# Designing a nanobody against FilI

The target is the methanogenesis regulatory histidine kinase FilI from Methanothrix harundinacea.

Target sequence: RDRLLSASAAASYSLLVNYDIDQIIIDVLQLLGEAVEADRAYIFENQTVDGEVLMSQRYEWTKGEVEPQINNPVLQSLPYHPDSSTFYEIISRGRPYVGLVKDLPESERAYLAPQGIVSILIVPIFVEDRLWGFIGFDDCHRERFWSNGEISVLQVAAGSIGGAFIR

Starting nanobody, numbered sequentially along the chain: DVQLVESGGGLVQPGGSLRLSCAASGFTFSRYYVGWFRQAPGKEREFIGAISTSGGSTYYAVSEKGRFTISRDNSKNTLYLQMNSLRPEDTAVYYCAASYYWTDYSDYDYWGQGTLVTVSS

Predicted starting complex, target first:
Amino acid sequence: RDRLLSASAAASYSLLVNYDIDQIIIDVLQLLGEAVEADRAYIFENQTVDGEVLMSQRYEWTKGEVEPQINNPVLQSLPYHPDSSTFYEIISRGRPYVGLVKDLPESERAYLAPQGIVSILIVPIFVEDRLWGFIGFDDCHRERFWSNGEISVLQVAAGSIGGAFIR
Amino acid sequence: DVQLVESGGGLVQPGGSLRLSCAASGFTFSRYYVGWFRQAPGKEREFIGAISTSGGSTYYAVSEKGRFTISRDNSKNTLYLQMNSLRPEDTAVYYCAASYYWTDYSDYDYWGQGTLVTVSS
């Protein structure tokens, strides 16, 4: 917990003072991912195409030998499927999406299980009151429990990331 | 209508044991993470622990120190809390709750009415 608070503060400071947004985001993902002991940390960006909201993975950090997903074409222009999934409804309201992959709806398991994800935490990123995208954290080894303290700190970090994208 | 109904509370002497039950109805119990909370008079509600949808994983707050066991029976839509080695500081109203999330986050979706446990010498 103490390590996560320190990492969040350092991430927020880096986002405030540096101008190379792409490199800073990668450094922030590493800092946060290591602090929560995740196997992957990543950011997805939303885009609207013909009135449909799609998500695409833009940034990733991986721990050690965990297989990267940054070049996985399945994770580009991916629809939320709001009629068959509650994911968009949950995160668009500012709520974190948290759970064990085995317990998630089939529509989400189809994309998450092949990545080797066992436990997932998703925190929405808002820019000017719009759901810009989200930051996510994977545990690929354990049915990891995500505490309220961890989620709260990561929600603050997501806000800082959203602020950096405004600039 | 969604209901979570706790039972099994009562008066017990220090060092004793109690088993609480929580009967669920009105929602698909097996799709939810379920857990136990308690609230002593004048204190904030405290997370005790939670169990995954299948019962394969459990999480306990450090404060219970191995005295409590959470289990579930999805065929009976029931959550259980076995409490051993009870102490006067365990005196509280005990609540079961259901969440779509695997977390101790206080915004659980459904809550029971509570059952009183009194530990008194």

All structures and binding outcomes here are predictions from modelled complexes, not measurements.

## The binder's CDR loops

Q: What happens when the binder gets alanine in place of Tyr33 in CDR1 and arginine in place of Ser57 in CDR2? The starting design, our first baseline, has no reliable placement on FilI, so neither old residue has known contacts.

A: The mutant scores below the baseline and is dropped. Its placement is also uncertain, so contacts cannot explain the loss.

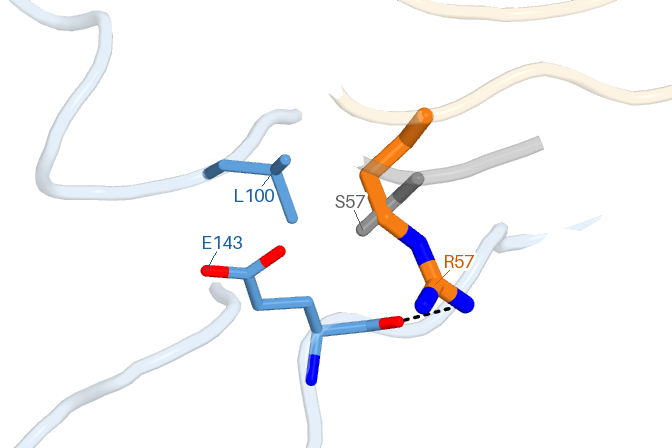
Arginine (orange) in place of Ser57 (gray), with target Leu100 and Glu143 (blue). Dashes in these pictures mark polar contacts in a single prediction; the text follows the consensus of the predictions, so the two can differ.

Q: What about asparagine in place of Tyr33, plus arginine in place of Tyr101, lysine in place of Asp104 and tryptophan in place of Asp109 in CDR3?

A: The predicted effect is negative, and the baseline stays. CDR3 becomes much more positively charged, but without a dependable complex we cannot tell whether that is the cause.

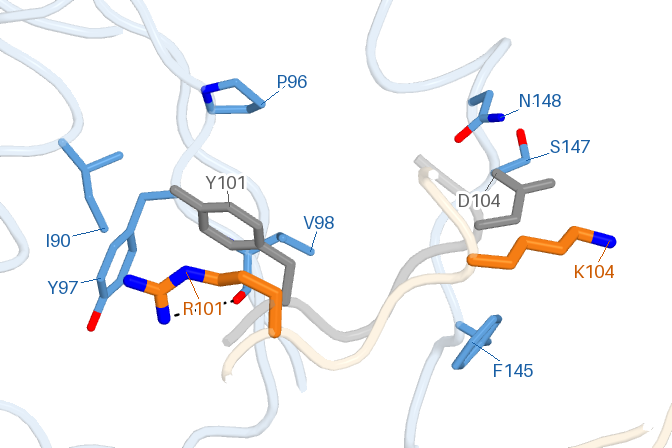
Arginine in place of Tyr101 and lysine in place of Asp104, with target Pro96, Val98, Phe145 and Asn148.

Q: How does the binder fare with histidine in place of Ser57 and glutamate in place of Tyr59 in CDR2, plus isoleucine in place of Trp102 and threonine in place of Tyr105 in CDR3?

A: It is predicted to bind worse and is set aside. Losing three aromatic side chains may remove useful packing surface, though the model again settles on no clear arrangement.

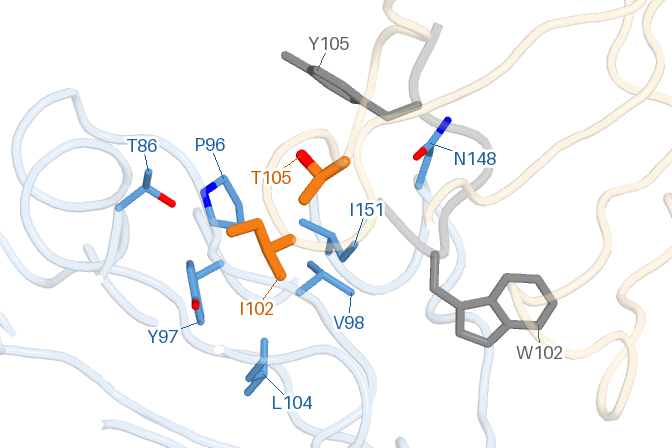
Isoleucine in place of Trp102 and threonine in place of Tyr105, with the old binder overlaid on the new pose beside target Pro96, Val98, Asn148 and Ile151.

Q: Suppose alanine in place of Tyr33 and arginine in place of Ser57 come with tyrosine in place of Ser106 in CDR3. What follows?

A: The mutant scores slightly below the baseline, which stays. Its position on FilI remains too uncertain to suggest why.

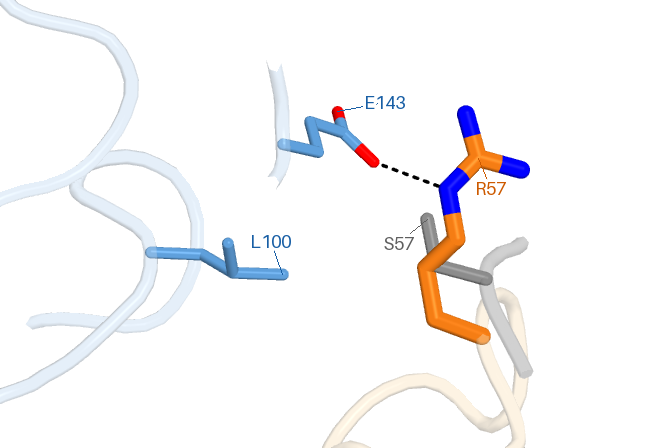
Arginine in place of Ser57, with target Leu100 and Glu143.

Q: What if alanine in place of Tyr33 and tyrosine in place of Ser106 come with threonine in place of Ser57 and, in CDR3, arginine in place of Tyr100?

A: This mutant is predicted to bind far better and becomes the baseline. Binder Tyr106 lies against target Arg95, Pro96 and Val98 and hydrogen-bonds to the Pro96 backbone. Binder Thr57 touches target Glu143 and hydrogen-bonds to it, while binder Ala33 and Arg100 make no lasting contact.

The previous mutant also has Ala33 and Tyr106, so those two alone do not ensure a gain. The difference lies at position 57, position 100 or both. A small hydroxyl side chain may suit target Glu143, and removing binder Tyr100 may let CDR3 settle.

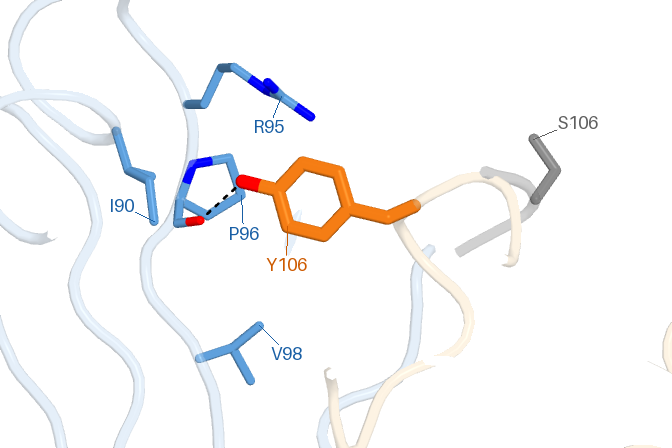
Tyrosine in place of Ser106, with the old binder overlaid on the new pose beside target Ile90, Arg95, Pro96 and Val98.

## CDR1 and the start of CDR3

Q: In CDR1, what comes of aspartate in place of Arg31, histidine in place of Ala33 and methionine in place of Val34? None of the old residues steadily touches FilI.

A: The predicted effect is positive, and all three mutations are kept. Binder His33 hydrogen-bonds to target Asp103. Meanwhile, binder Ser52 loses its hydrogen bond to target Glu143, and binder Thr53 loses its hydrogen bond and packing with Asp103. Histidine can reach a carboxylate that alanine cannot, which may outweigh those losses, but its contribution is not isolated.

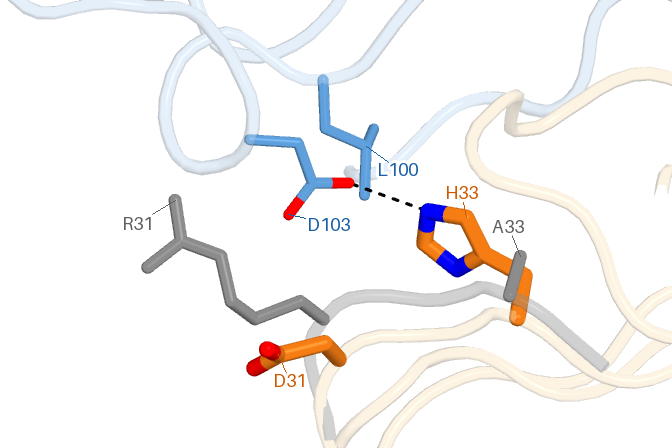
Histidine in place of Ala33 and aspartate in place of Arg31, with target Leu100 and Asp103.

Q: Binder Arg100 has no consistent partner on the target. What does glutamine in place of Arg100 do?

A: The mutant scores about level with the baseline, so arginine stays. Glutamine only grazes target Asp103, suggesting that a positive charge matters little here.

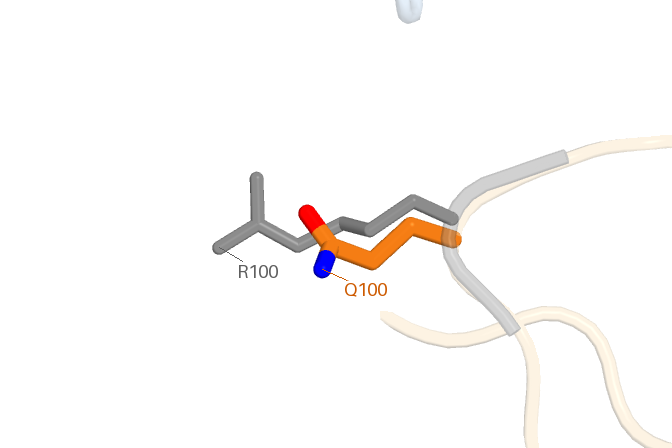
Glutamine in place of Arg100, with no target residue near enough to draw.

## The middle of CDR3

Q: Binder Thr103 rests on target Val98 and hydrogen-bonds to the backbone of target Trp146. Binder Tyr105 contacts target Pro96, Asn148, Ile151 and Gln155, with a hydrogen bond to Gln155. What happens with phenylalanine in place of both Thr103 and Tyr105?

A: The mutant scores far below the baseline and is discarded. The model can no longer place it reliably. Both mutations remove a hydroxyl, and a large ring at 103 may not fit so close to the target backbone. Either change, or both, could be responsible.

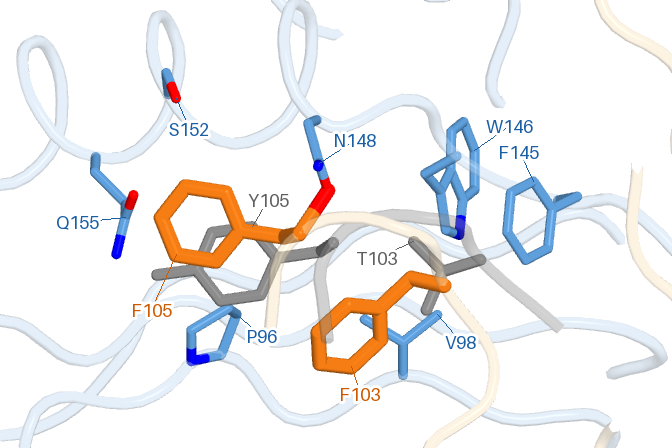
Phenylalanine in place of Thr103 and Tyr105, with target Pro96, Val98, Trp146, Asn148 and Gln155.

## CDR2 and its neighbours

Q: Binder Thr53 brushes target Lys102, binder Thr57 packs against and hydrogen-bonds to target Glu143, and Asp107 in CDR3 has no stable contact. What about aspartate in place of Thr53, serine in place of Thr57 and glutamate in place of Asp107?

A: The mutant is predicted to bind better, and all three mutations enter the baseline. Asp53 forms a salt bridge with target Lys102, although it also sits near the negatively charged target Asp103. Ser57 keeps the hydrogen bond to Glu143, and Glu107 finds no steady partner. Binder Ala50 now packs against target Phe145, and binder Tyr59 against target Ser147. The salt bridge and added packing plausibly outweigh the repulsion, but no single mutation can be credited.

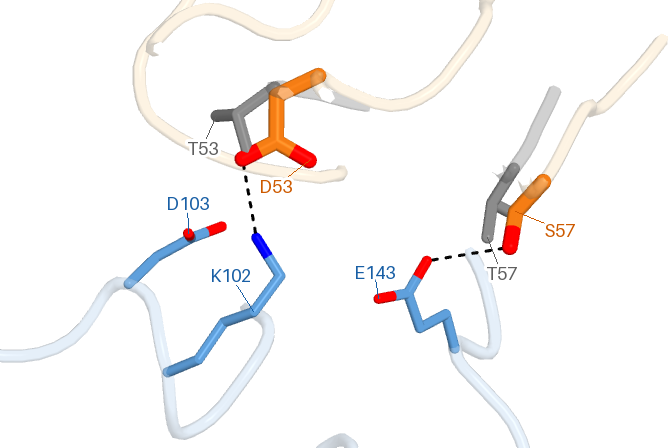
Aspartate in place of Thr53 and serine in place of Thr57, with target Lys102, Asp103 and Glu143.

## CDR1, CDR3 and the framework

Q: Binder Asp31 and framework Val62 have no steady target contact, while Arg100 now just reaches target Asp103. What follows from arginine in place of Asp31, aspartate in place of Val62 and proline in place of Arg100?

A: The predicted effect is roughly neutral, and the baseline stays. Arg31 has no regular partner, Asp62 grazes target Arg1, and Pro100 grazes target Asp103. Tolerance of both a charge reversal and a rigid proline suggests these positions bear little load.

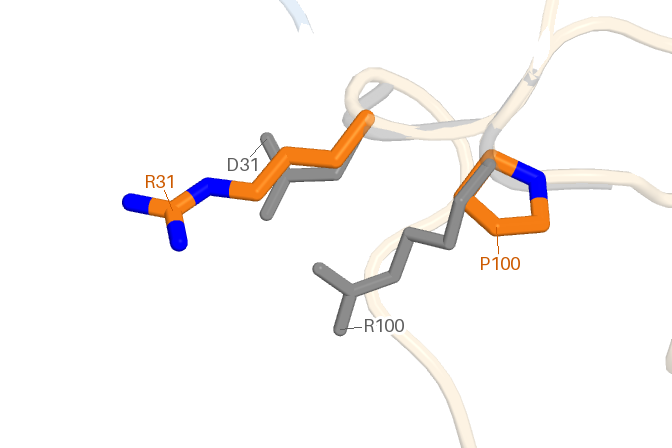
Proline in place of Arg100 and arginine in place of Asp31, with no target residue close enough to show.

Q: From the same baseline, how about serine in place of Asp31, aspartate in place of Val62 and lysine in place of Arg100?

A: Predicted binding hardly changes, and nothing is kept. Ser31 and Asp62 make no lasting contact. Lys100, like arginine, only skims target Asp103, probably too loosely to gain from the opposite charge.

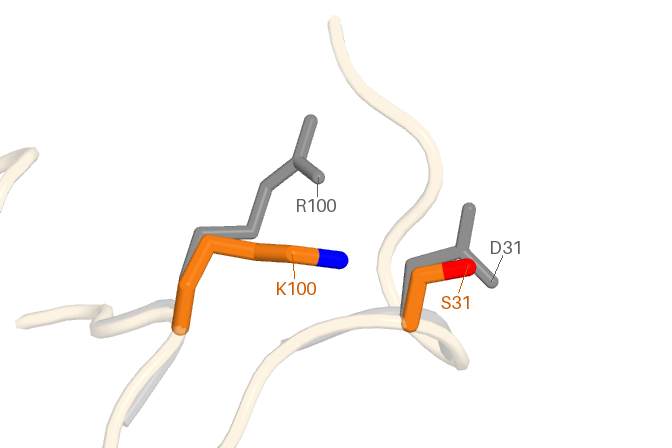
Lysine in place of Arg100 and serine in place of Asp31, with no target residue within drawing range.

Q: And serine in place of Asp31 and aspartate in place of Val62, with glutamine in place of Arg100?

A: The mutant scores about the same, leaving the baseline unchanged. Ser31 has no steady partner, and Gln100 brushes target Asp103. Binder Asp62 lies near target Asp2, but any repulsion appears to cost little.

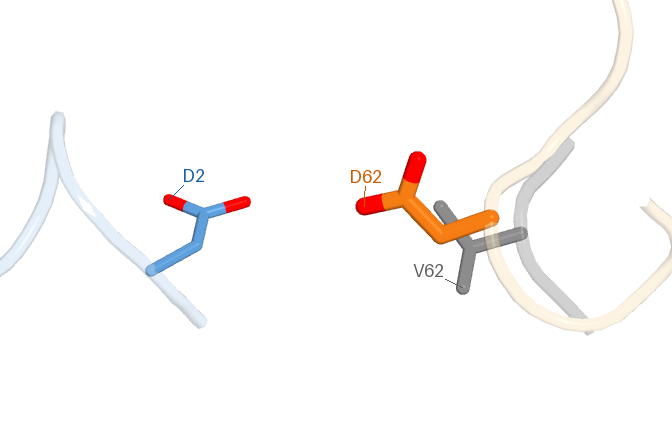
Aspartate in place of Val62, with target Asp2.

Q: What results from arginine in place of Asp31, aspartate in place of Val62 and lysine in place of Arg100?

A: It is predicted to bind about as well as the baseline and is not adopted. Arg31 holds no contact, while Asp62 and Lys100 meet target Arg1 and Asp103, respectively, apparently too lightly to matter.

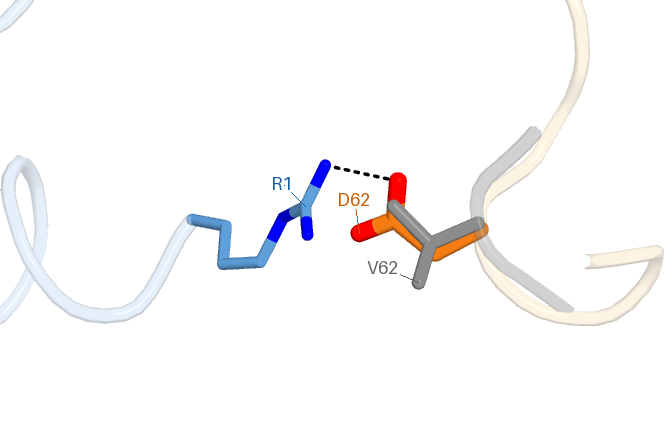
Aspartate in place of Val62, with target Arg1.

Q: With binder Asp31 left alone, what do aspartate in place of Val62 and lysine in place of Arg100 do?

A: The predicted effect is negligible, so the baseline stands. The same glancing contacts with target Arg1 and Asp103 appear, suggesting that the mutations at position 31 are not hiding a gain from this pair.

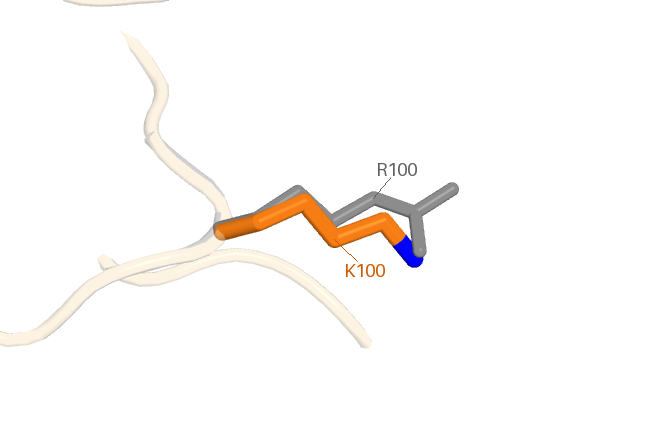
Lysine in place of Arg100, with no target residue near enough to draw.

## The whole interface

The best design is the mutant that introduces Asp53, Ser57 and Glu107. Position 57 is thus back to its original serine, and Asp31, His33, Met34, Arg100 and Tyr106 are inherited from earlier baselines. It is predicted to bind far better than the start, with a confidently modelled interface.

Final nanobody: DVQLVESGGGLVQPGGSLRLSCAASGFTFSDYHMGWFRQAPGKEREFIGAISDSGGSTYYAVSEKGRFTISRDNSKNTLYLQMNSLRPEDTAVYYCAASRYWTDYYEYDYWGQGTLVTVSS

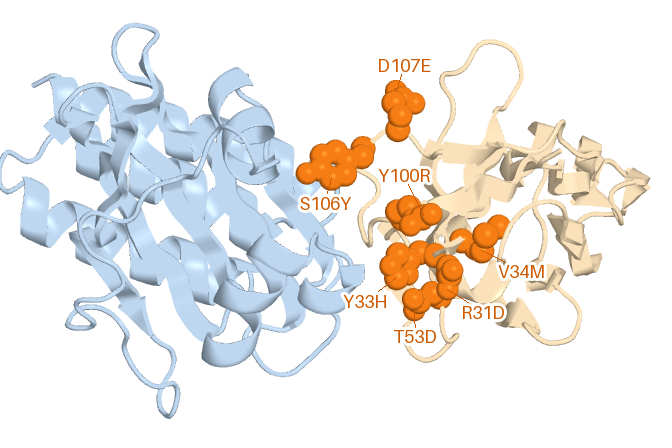
The final complex, with FilI pale blue, the nanobody pale orange and side chains that differ from the start as orange spheres.

The predictions favor a CDR3 that combines aromatic packing with hydrogen bonds to the target backbone. Binder Trp102 covers target Leu100, Glu143 and Phe145, binder Tyr105 covers target Pro96, Asn148 and Ile151, and binder Tyr106 rests on target Val98. Backbone hydrogen bonds run from binder Trp102 to target Glu143, Thr103 to Trp146, Asp104 to Asn148, and Tyr106 to Pro96 and Val98. Binder Phe47, Ala50 and Tyr59 add packing around target Phe145.

Beside this core, the models favor matched polar groups: histidine at 33 for target Asp103, aspartate at 53 for target Lys102, and a small hydroxyl side chain at 57 for target Glu143. Binder positions 31, 62 and 100 accept varied side chains once the interface is established, with no clear gain.

The predictions argue against putting phenylalanine at both 103 and 105. Less certainly, since the evidence comes from combined mutations in poorly placed binders, they also discourage large side chains at 57, a much more positive CDR3, and stripping the aromatic rings from 59, 102 and 105.